Scientist: The target is killer cell lectin-like receptor subfamily F member 1 from Rhinatrema bivittatum: MNWLQHKGKCYYFSNNTKRSWSGSREDCAERDSQLLVIQDQEEKDFINSQTQRGHHWIGLRIPSPASSWTWVDGSPLNRKLFSMSSSTAGDQCMAVYMHSFDPDSCSNVYNWICQKEAGNM

The starting binder is a nanobody, numbered sequentially along its chain: QVQLVETGGGLVQAGGSLRLSCAASGSTFYIDYMGWFRQAPGKEREFVATINWRTGKTYYADSVKGRFTISRDNGKNMVYLQMHSLKPEDTAIYYCAADVLDPSNPGVSEYYWGQGTQVTVSS

The predicted pose of the binder on its target:
């Protein structure tokens, strides 16, 4: 229902429903999609323009302090887009809100963003 | 069911200050975010500032950073917008807003709006 097409990708923004990070990932999978993976600055800016109502989960997680931030699709983290920071807590996930990217406990409930490629015909 | 009431709007000269207040009442235990949006004549409603209720972290639109400060009164469900260095382009109806989790259906929330308060900044 809330799918937006932008530059070859489709984005689903949850409405009034909030879920944990893993619940959000599961919802994206049920929609034949995945949690958002941000690939460049233009996409980062577009997503920030869409998140004015509250935090949204994206597809980035750090499972332990000894790990690295990892996208759900295995894509490498672009360090020019995202400053690297170590986790001081256990399992943390990334949420976006108003140009801020905020790590939080993966069990907290937020809105979320799914992505898929704009349709093939 | 949350009701939001704004106060503190008015007419002020450029460079002046105003403080807006918003009181939330009703089923307020599950406020997730609370803050301010504004709408100028002929424009769409735009984000101004919010507070995440759990963390206390504040968020601002770029156009107001450094001039406006959002704050809250813990336990009274009040939020304030202190506005300094006001400009004619700040003229708008300012709406209090709250995003509130449904206590009977966790993971569902609803966004509530006040009636708005007019801020007019004369040159």
């Amino acid at each position: 229902m809330n799918w937006l097409q932008h530059k070859g990708k489709c984005y689903y923004f949850s409405n009034n429903t909030k879920r944990s990070w893993s619940g959000s990932r599961e919802d994206c999978a049920e929609r034949d999609s995945q949690l958002l993976v941000i690939q460049d600055q233009e996409e980062k800016d577009f997503i920030n323009s869409q998140t004015q109502r509250g935090h949204h989960w994206i597809g980035l997680r750090i499972p332990s302090p000894a790990s690295s931030w990892t996208w759900v699709d295995g894509s490498p983290l672009n360090r020019k887009l995202f400053s690297m920071s170590s986790s001081t807590a256990g399992d943390q996930c990334m949420a976006v809100y108003m140009h801020s990217f905020d790590p939080d406990s993966c069990s907290n409930v937020y809105n979320w963003i799914c992505q898929k490629e704009a349709g093939n015909m | 069911q949350v009701q939001l009431v704004e106060t503190g709007g008015g007419l002020v000269q450029a460079g002046g200050s105003l403080r807006l207040s918003c009181a939330a009442s009703g089923s307020t235990f599950y406020i997730d975010y609370m803050g301010w949006f504004r709408q100028a004549p002929g424009k769409e409603r735009e984000f101004v500032a919010t507070i995440n209720w759990r963390t206390g972290k504040t968020y601002y639109a770029d156009s107001v950073k450094g001039r406006f400060t959002i704050s809250r009164d813990n336990g009274k469900n009040m939020v304030y917008l202190q506005m300094h260095s006001l400009k004619p382009e700040d003229t708008a109806i300012y709406y209090c807003a709250a995003d509130v989790l449904d206590p009977s259906n966790p993971g569902v929330s609803e966004y509530y709006w006040g009636q708005g308060t007019q801020v007019t900044v004369s040159s």

Where do they meet?

Colleague: The target offers Tyr97, Ser100, Asp102 and Asp104 on strands, and loop residues including Asn16, Lys18, Arg53, Gly54, His55, Val109 and Tyr110. All three binder CDRs and some framework take part. Every structure and every verdict on binding here comes from prediction, not measurement. Each mutant is compared with the reference, the best design up to that point.

Scientist: What does P106I do in CDR3?

Colleague: It is computed to be favorable. Binder Pro106 has no lasting contact with the target, while isoleucine brushes target Val109. A little extra hydrophobic contact or a freer backbone may help, though so light a touch explains little. This mutant becomes the reference.

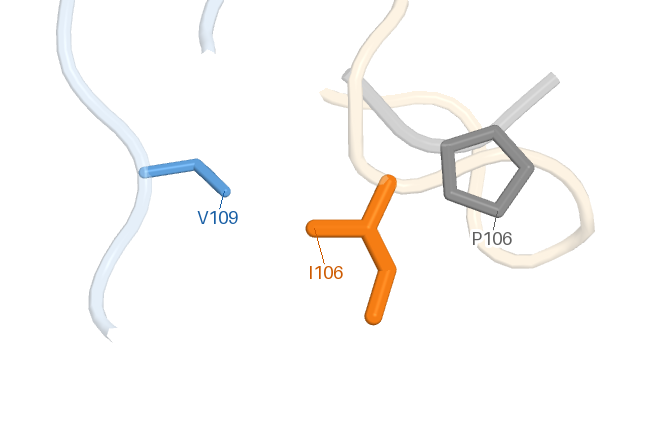
P106I beside target Val109, with the old side chain gray, the new one orange and the target blue. Dashes in these pictures mark polar contacts in a single prediction; only those that persist from model to model count as bonds in the text.

Scientist: And Y33N in CDR1 with Y59I in CDR2?

Colleague: The pair is computed to be strongly unfavorable. In the reference, binder Tyr33 lies against target Gly54, His55 and Tyr97 and hydrogen-bonds to His55. Binder Tyr59 covers target His55, Tyr97, Met98 and Ser100, with hydrogen bonds to His55 and Asp102. The mutant cannot be placed reliably, plausibly because neither smaller replacement supplies a broad ring with a polar tip.

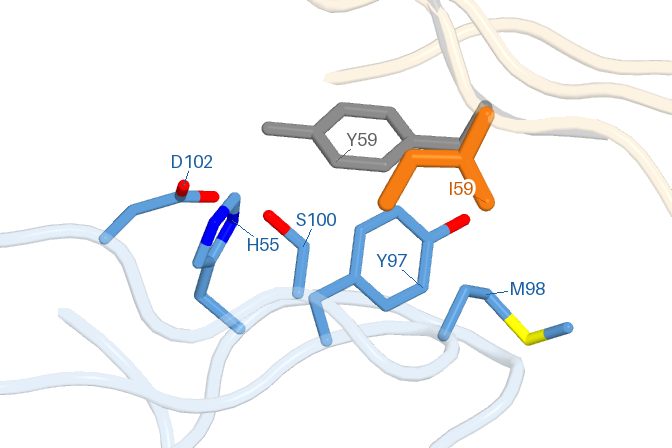
Y59I laid onto the earlier design's pose, with target His55, Tyr97, Met98, Ser100 and Asp102.

Scientist: How about R54L and Y59F, both in CDR2?

Colleague: That is also computed to be very unfavorable, and its docking is uncertain. Binder Arg54 normally forms a salt bridge with target Asp104 and a hydrogen bond with target Tyr110, and leucine can do neither. Phenylalanine keeps the ring of Tyr59 but lacks its hydrogen-bonding hydroxyl. Either loss could be responsible.

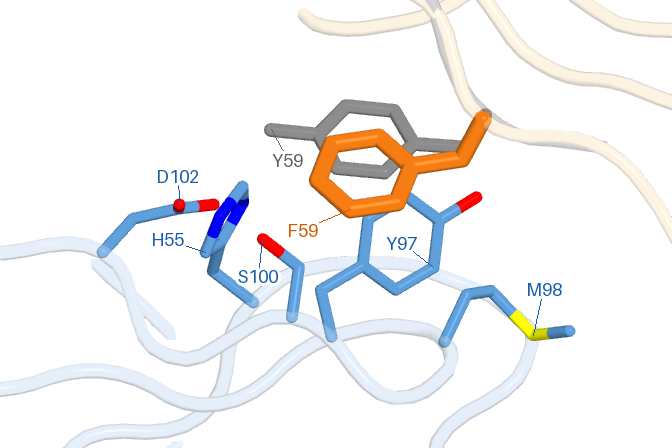
Y59F laid onto the earlier design's pose, near target His55, Tyr97 and Asp102.

Scientist: What of N52L in CDR2, with L101T and G107Y in CDR3?

Colleague: Together they are computed to be favorable. Binder Tyr107 keeps glycine's backbone hydrogen bond to target Lys18 and adds a ring resting against target Val109. Thr101 gives up leucine's contact with Lys18, and Leu52 skims target His55 and Tyr110 much as asparagine does. The added nonpolar contact is a plausible reason, but no substitution is isolated. All three enter the reference.

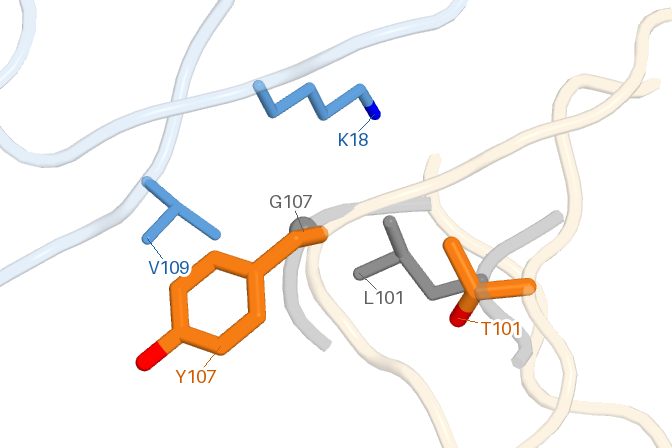
G107Y and L101T with target Lys18 and Val109.

Scientist: Suppose we take F29L in CDR1, with L52T and I106P.

Colleague: The result is computed to be unfavorable. Binder position 29 makes no sustained contact either way. Thr52 still grazes target His55 but no longer Tyr110, and the restored Pro106 touches target Val109 lightly, as isoleucine does. Undoing the earlier gain at 106 may contribute, but these faint contacts don't settle it.

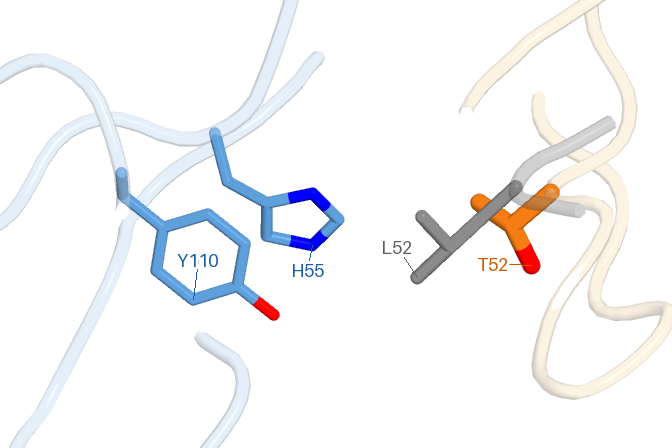
L52T with target His55 and Tyr110.

Scientist: What happens with W53T and T58P in CDR2?

Colleague: This mutant is computed to be favorable. Neither position holds onto the target before or after, so the effect is probably indirect, perhaps through loop shape, since proline restricts the backbone. Elsewhere, binder Thr50 trades packing against target Tyr97 for a hydrogen bond to it. Binder Ser109 gains a hydrogen bond to target Lys18, and binder Tyr111 gains one to the backbone of target Arg53, while Tyr59 loses touch with target Met98. Both substitutions are carried forward.

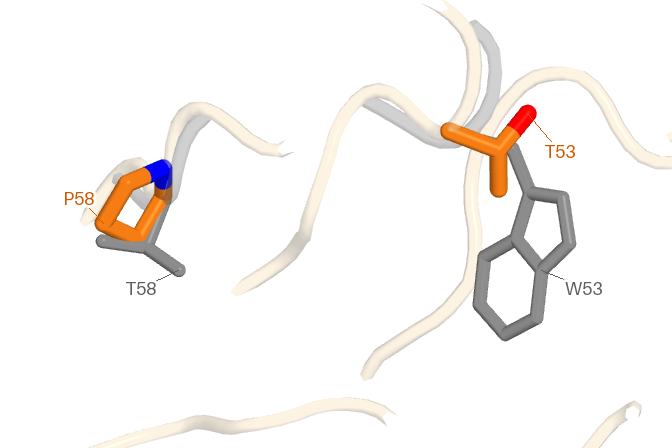
W53T and T58P, with no target residue close enough to be drawn.

Scientist: And Y33F, with T101L and V108P in CDR3?

Colleague: They are computed to be highly unfavorable. No dependable complex emerges. Phenylalanine removes the hydroxyl from binder Tyr33, which hydrogen-bonds to target His55. Binder Thr101 and Val108 only skim target Lys18 and Asn16, respectively, and leucine at 101 is present in earlier designs that dock well. That points toward the missing hydroxyl or the new proline.

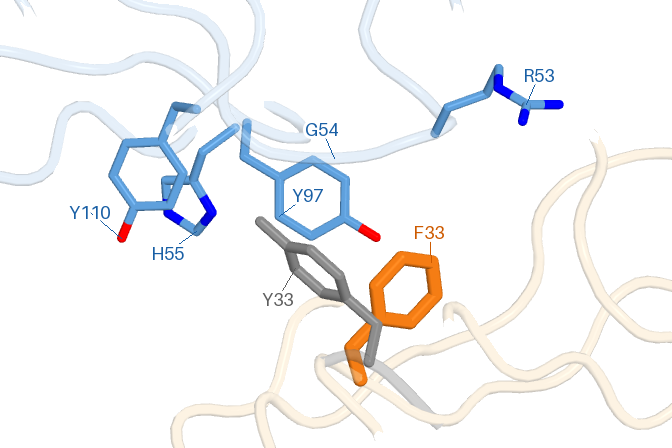
Y33F laid onto the earlier design's pose, near target Gly54, His55 and Tyr97.

Scientist: What if V108P comes with T53W and P58T?

Colleague: That combination is computed to be strongly unfavorable. Binder positions 53 and 58 still sit clear of the target, and Pro108 brushes target Asn16 as valine does. However, binder Thr50 and Ser109 lose their hydrogen bonds to target Tyr97 and Lys18, respectively, and binder Tyr107 leaves target Val109. The reversions undo a favorable pair, and proline may also distort CDR3 between two residues that bond to the target through their backbones.

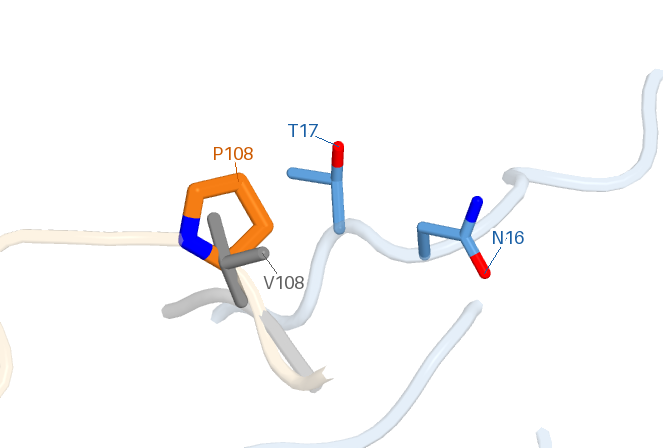
V108P with target Asn16 and Thr17.

Scientist: How do T50S in CDR2, Y59A and Y107N fare?

Colleague: They are computed to be unfavorable by a wide margin. Binder Ser50 preserves the hydrogen bond to target Tyr97. Ala59 still meets Tyr97, but the tyrosine's contacts with target His55, Ser100 and Asp102 vanish. Asn107 adds a hydrogen bond to the backbone of target Lys18 while abandoning Val109, and binder Ser109 loses its bond to Lys18. The new polar contact seems a poor exchange for two aromatic rings.

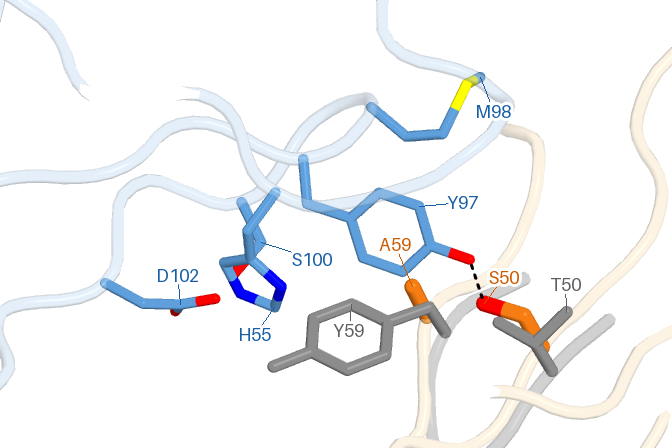
Y59A and T50S with target His55, Tyr97, Ser100 and Asp102.

Scientist: What about S109T alone, in CDR3?

Colleague: Even this conservative substitution is computed to be unfavorable. The binder's backbone hydrogen bond to target Asn16 survives, but threonine merely leans against target Lys18 where serine hydrogen-bonds to it. The extra methyl group probably keeps the hydroxyl from pointing the same way.

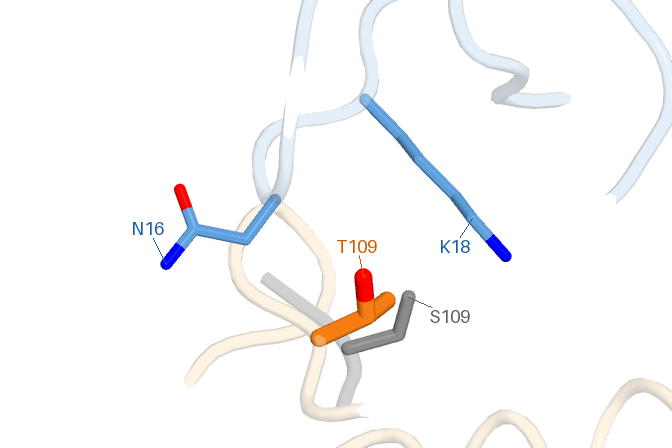
S109T with target Asn16 and Lys18.

Scientist: And Y33R together with S109Y?

Colleague: The effect is computed to be very unfavorable, with no trustworthy arrangement of the chains. Arginine replaces the binder ring that lies against target Gly54, His55 and Tyr97, and brings positive charge toward target Lys18 and Arg53. Tyrosine may be too bulky where binder Ser109 meets target Asn16 and Lys18. Their separate effects are unknown.

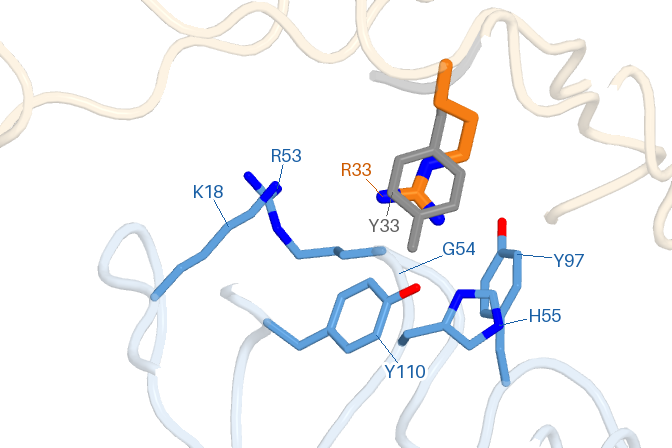
Y33R laid onto the earlier design's pose, near target Lys18, Arg53, Gly54, His55 and Tyr97.

Scientist: Where do R54H and Y107T leave things?

Colleague: They are computed to be markedly unfavorable. Binder His54, shorter and mostly uncharged, hydrogen-bonds to target Asp104 in place of the salt bridge and loses target Tyr110. Thr107 retains the backbone bond to target Lys18 but not the contact with Val109. Binder Phe47 also parts from target Gln52, and Thr50 loses its hydrogen bond to target Tyr97. Both substitutions plausibly cost something.

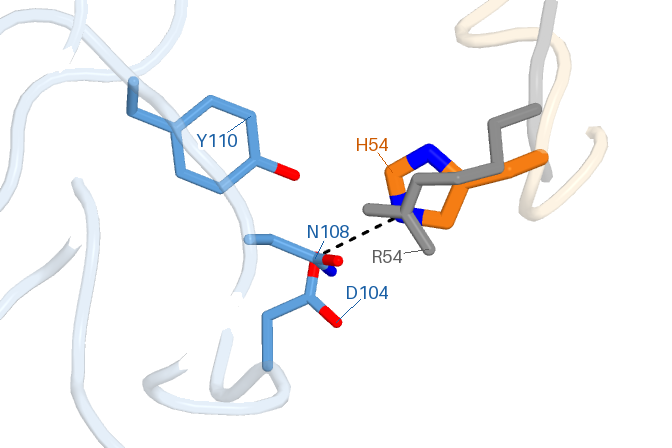
R54H with target Asp104, Asn108 and Tyr110.

Scientist: What comes of L52D with Y107L?

Colleague: This pair is computed to be unfavorable. Binder Leu107 keeps both the backbone bond to target Lys18 and the contact with Val109, while Asp52 grazes target His55 but not Tyr110. Binder Phe37 picks up target Gln52, yet Ser109 and Tyr111 lose their hydrogen bonds to target Lys18 and Arg53. A partly buried charge at 52 or a shift in CDR3 could explain the decline.

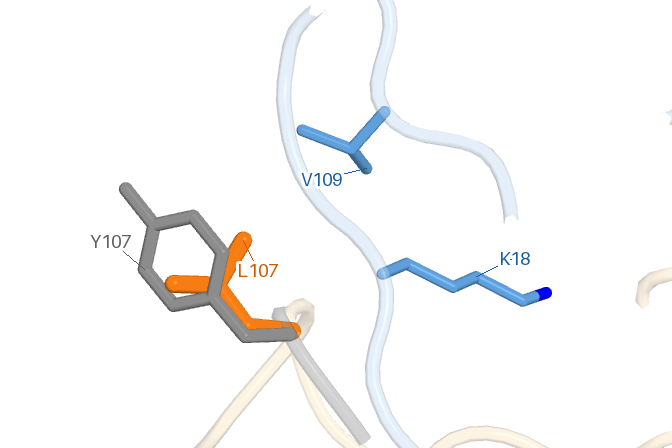
Y107L with target Lys18 and Val109.

Scientist: And L52I, Y59R and V108S?

Colleague: The mutant is computed to be strongly unfavorable, and the prediction cannot settle on a placement. Binder Leu52 and Val108 make only glancing contacts in the reference, so Y59R is the likeliest cause. Arginine could in principle pair with target Asp102, but probably cannot reproduce the ring's fit against target His55, Tyr97 and Ser100.

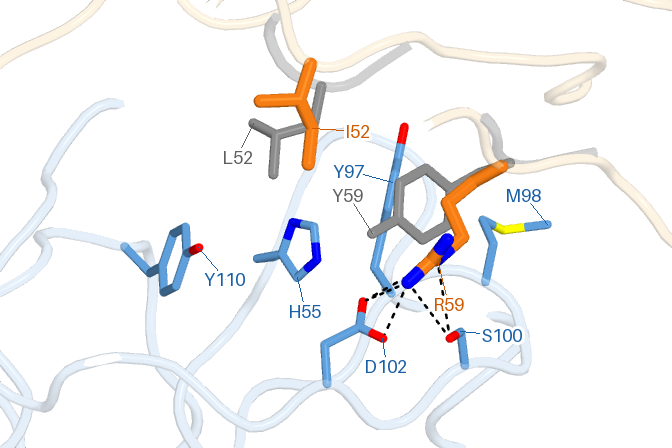
Y59R and L52I laid onto the earlier design's pose, near target His55, Tyr97, Ser100, Asp102 and Tyr110.

Scientist: What does D99V do in CDR3?

Colleague: On its own, it is computed to be highly unfavorable. Binder Asp99 forms a salt bridge with target Lys18, whereas valine only brushes target Arg53. Binder Tyr111 also loses its hydrogen bond to the Arg53 backbone. This positively charged patch appears to need the carboxylate.

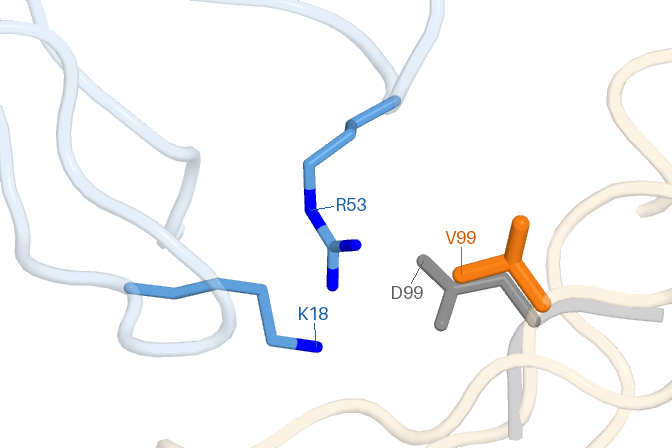
D99V with target Lys18 and Arg53.

Scientist: Which design comes out best overall?

Colleague: The one carrying N52L, W53T, T58P, L101T, P106I and G107Y: QVQLVETGGGLVQAGGSLRLSCAASGSTFYIDYMGWFRQAPGKEREFVATILTRTGKPYYADSVKGRFTISRDNGKNMVYLQMHSLKPEDTAIYYCAADVTDPSNIYVSEYYWGQGTQVTVSS

Its interface is confidently modelled, and its predicted binding is far better than the starting design's.

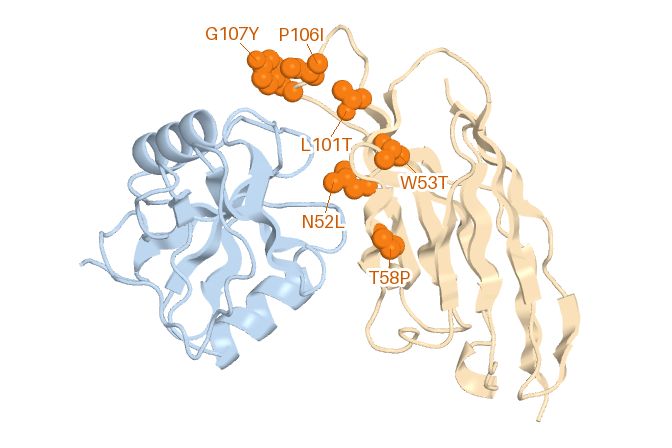
The final complex, with the target pale blue, the binder pale orange and side chains that differ from the start as orange spheres.

Scientist: So what does this target want from a binder?

Colleague: The predictions favor complementary charges: binder Asp99 against target Lys18, and binder Arg54 against target Asp104. Binder Asp32 and Lys57 also pair with target Lys18 and Asp102, respectively, though neither is varied. Around target His55 and Tyr97, they favor tyrosines at binder positions 33 and 59, supplying both ring and hydroxyl. Every mutant replacing either is computed to be much worse, although each carries other substitutions too.

In CDR3, they favor backbone hydrogen bonds to target Asn16 and Lys18, a small serine at binder 109, and a large side chain such as tyrosine at binder 107 to cover target Val109. They argue against removing the salt bridges, enlarging Ser109 and, less certainly, putting proline at binder 108. The predicted gains come from positions with little or no side-chain contact, or from trading one peripheral contact for another, while the charged and aromatic core stays in place.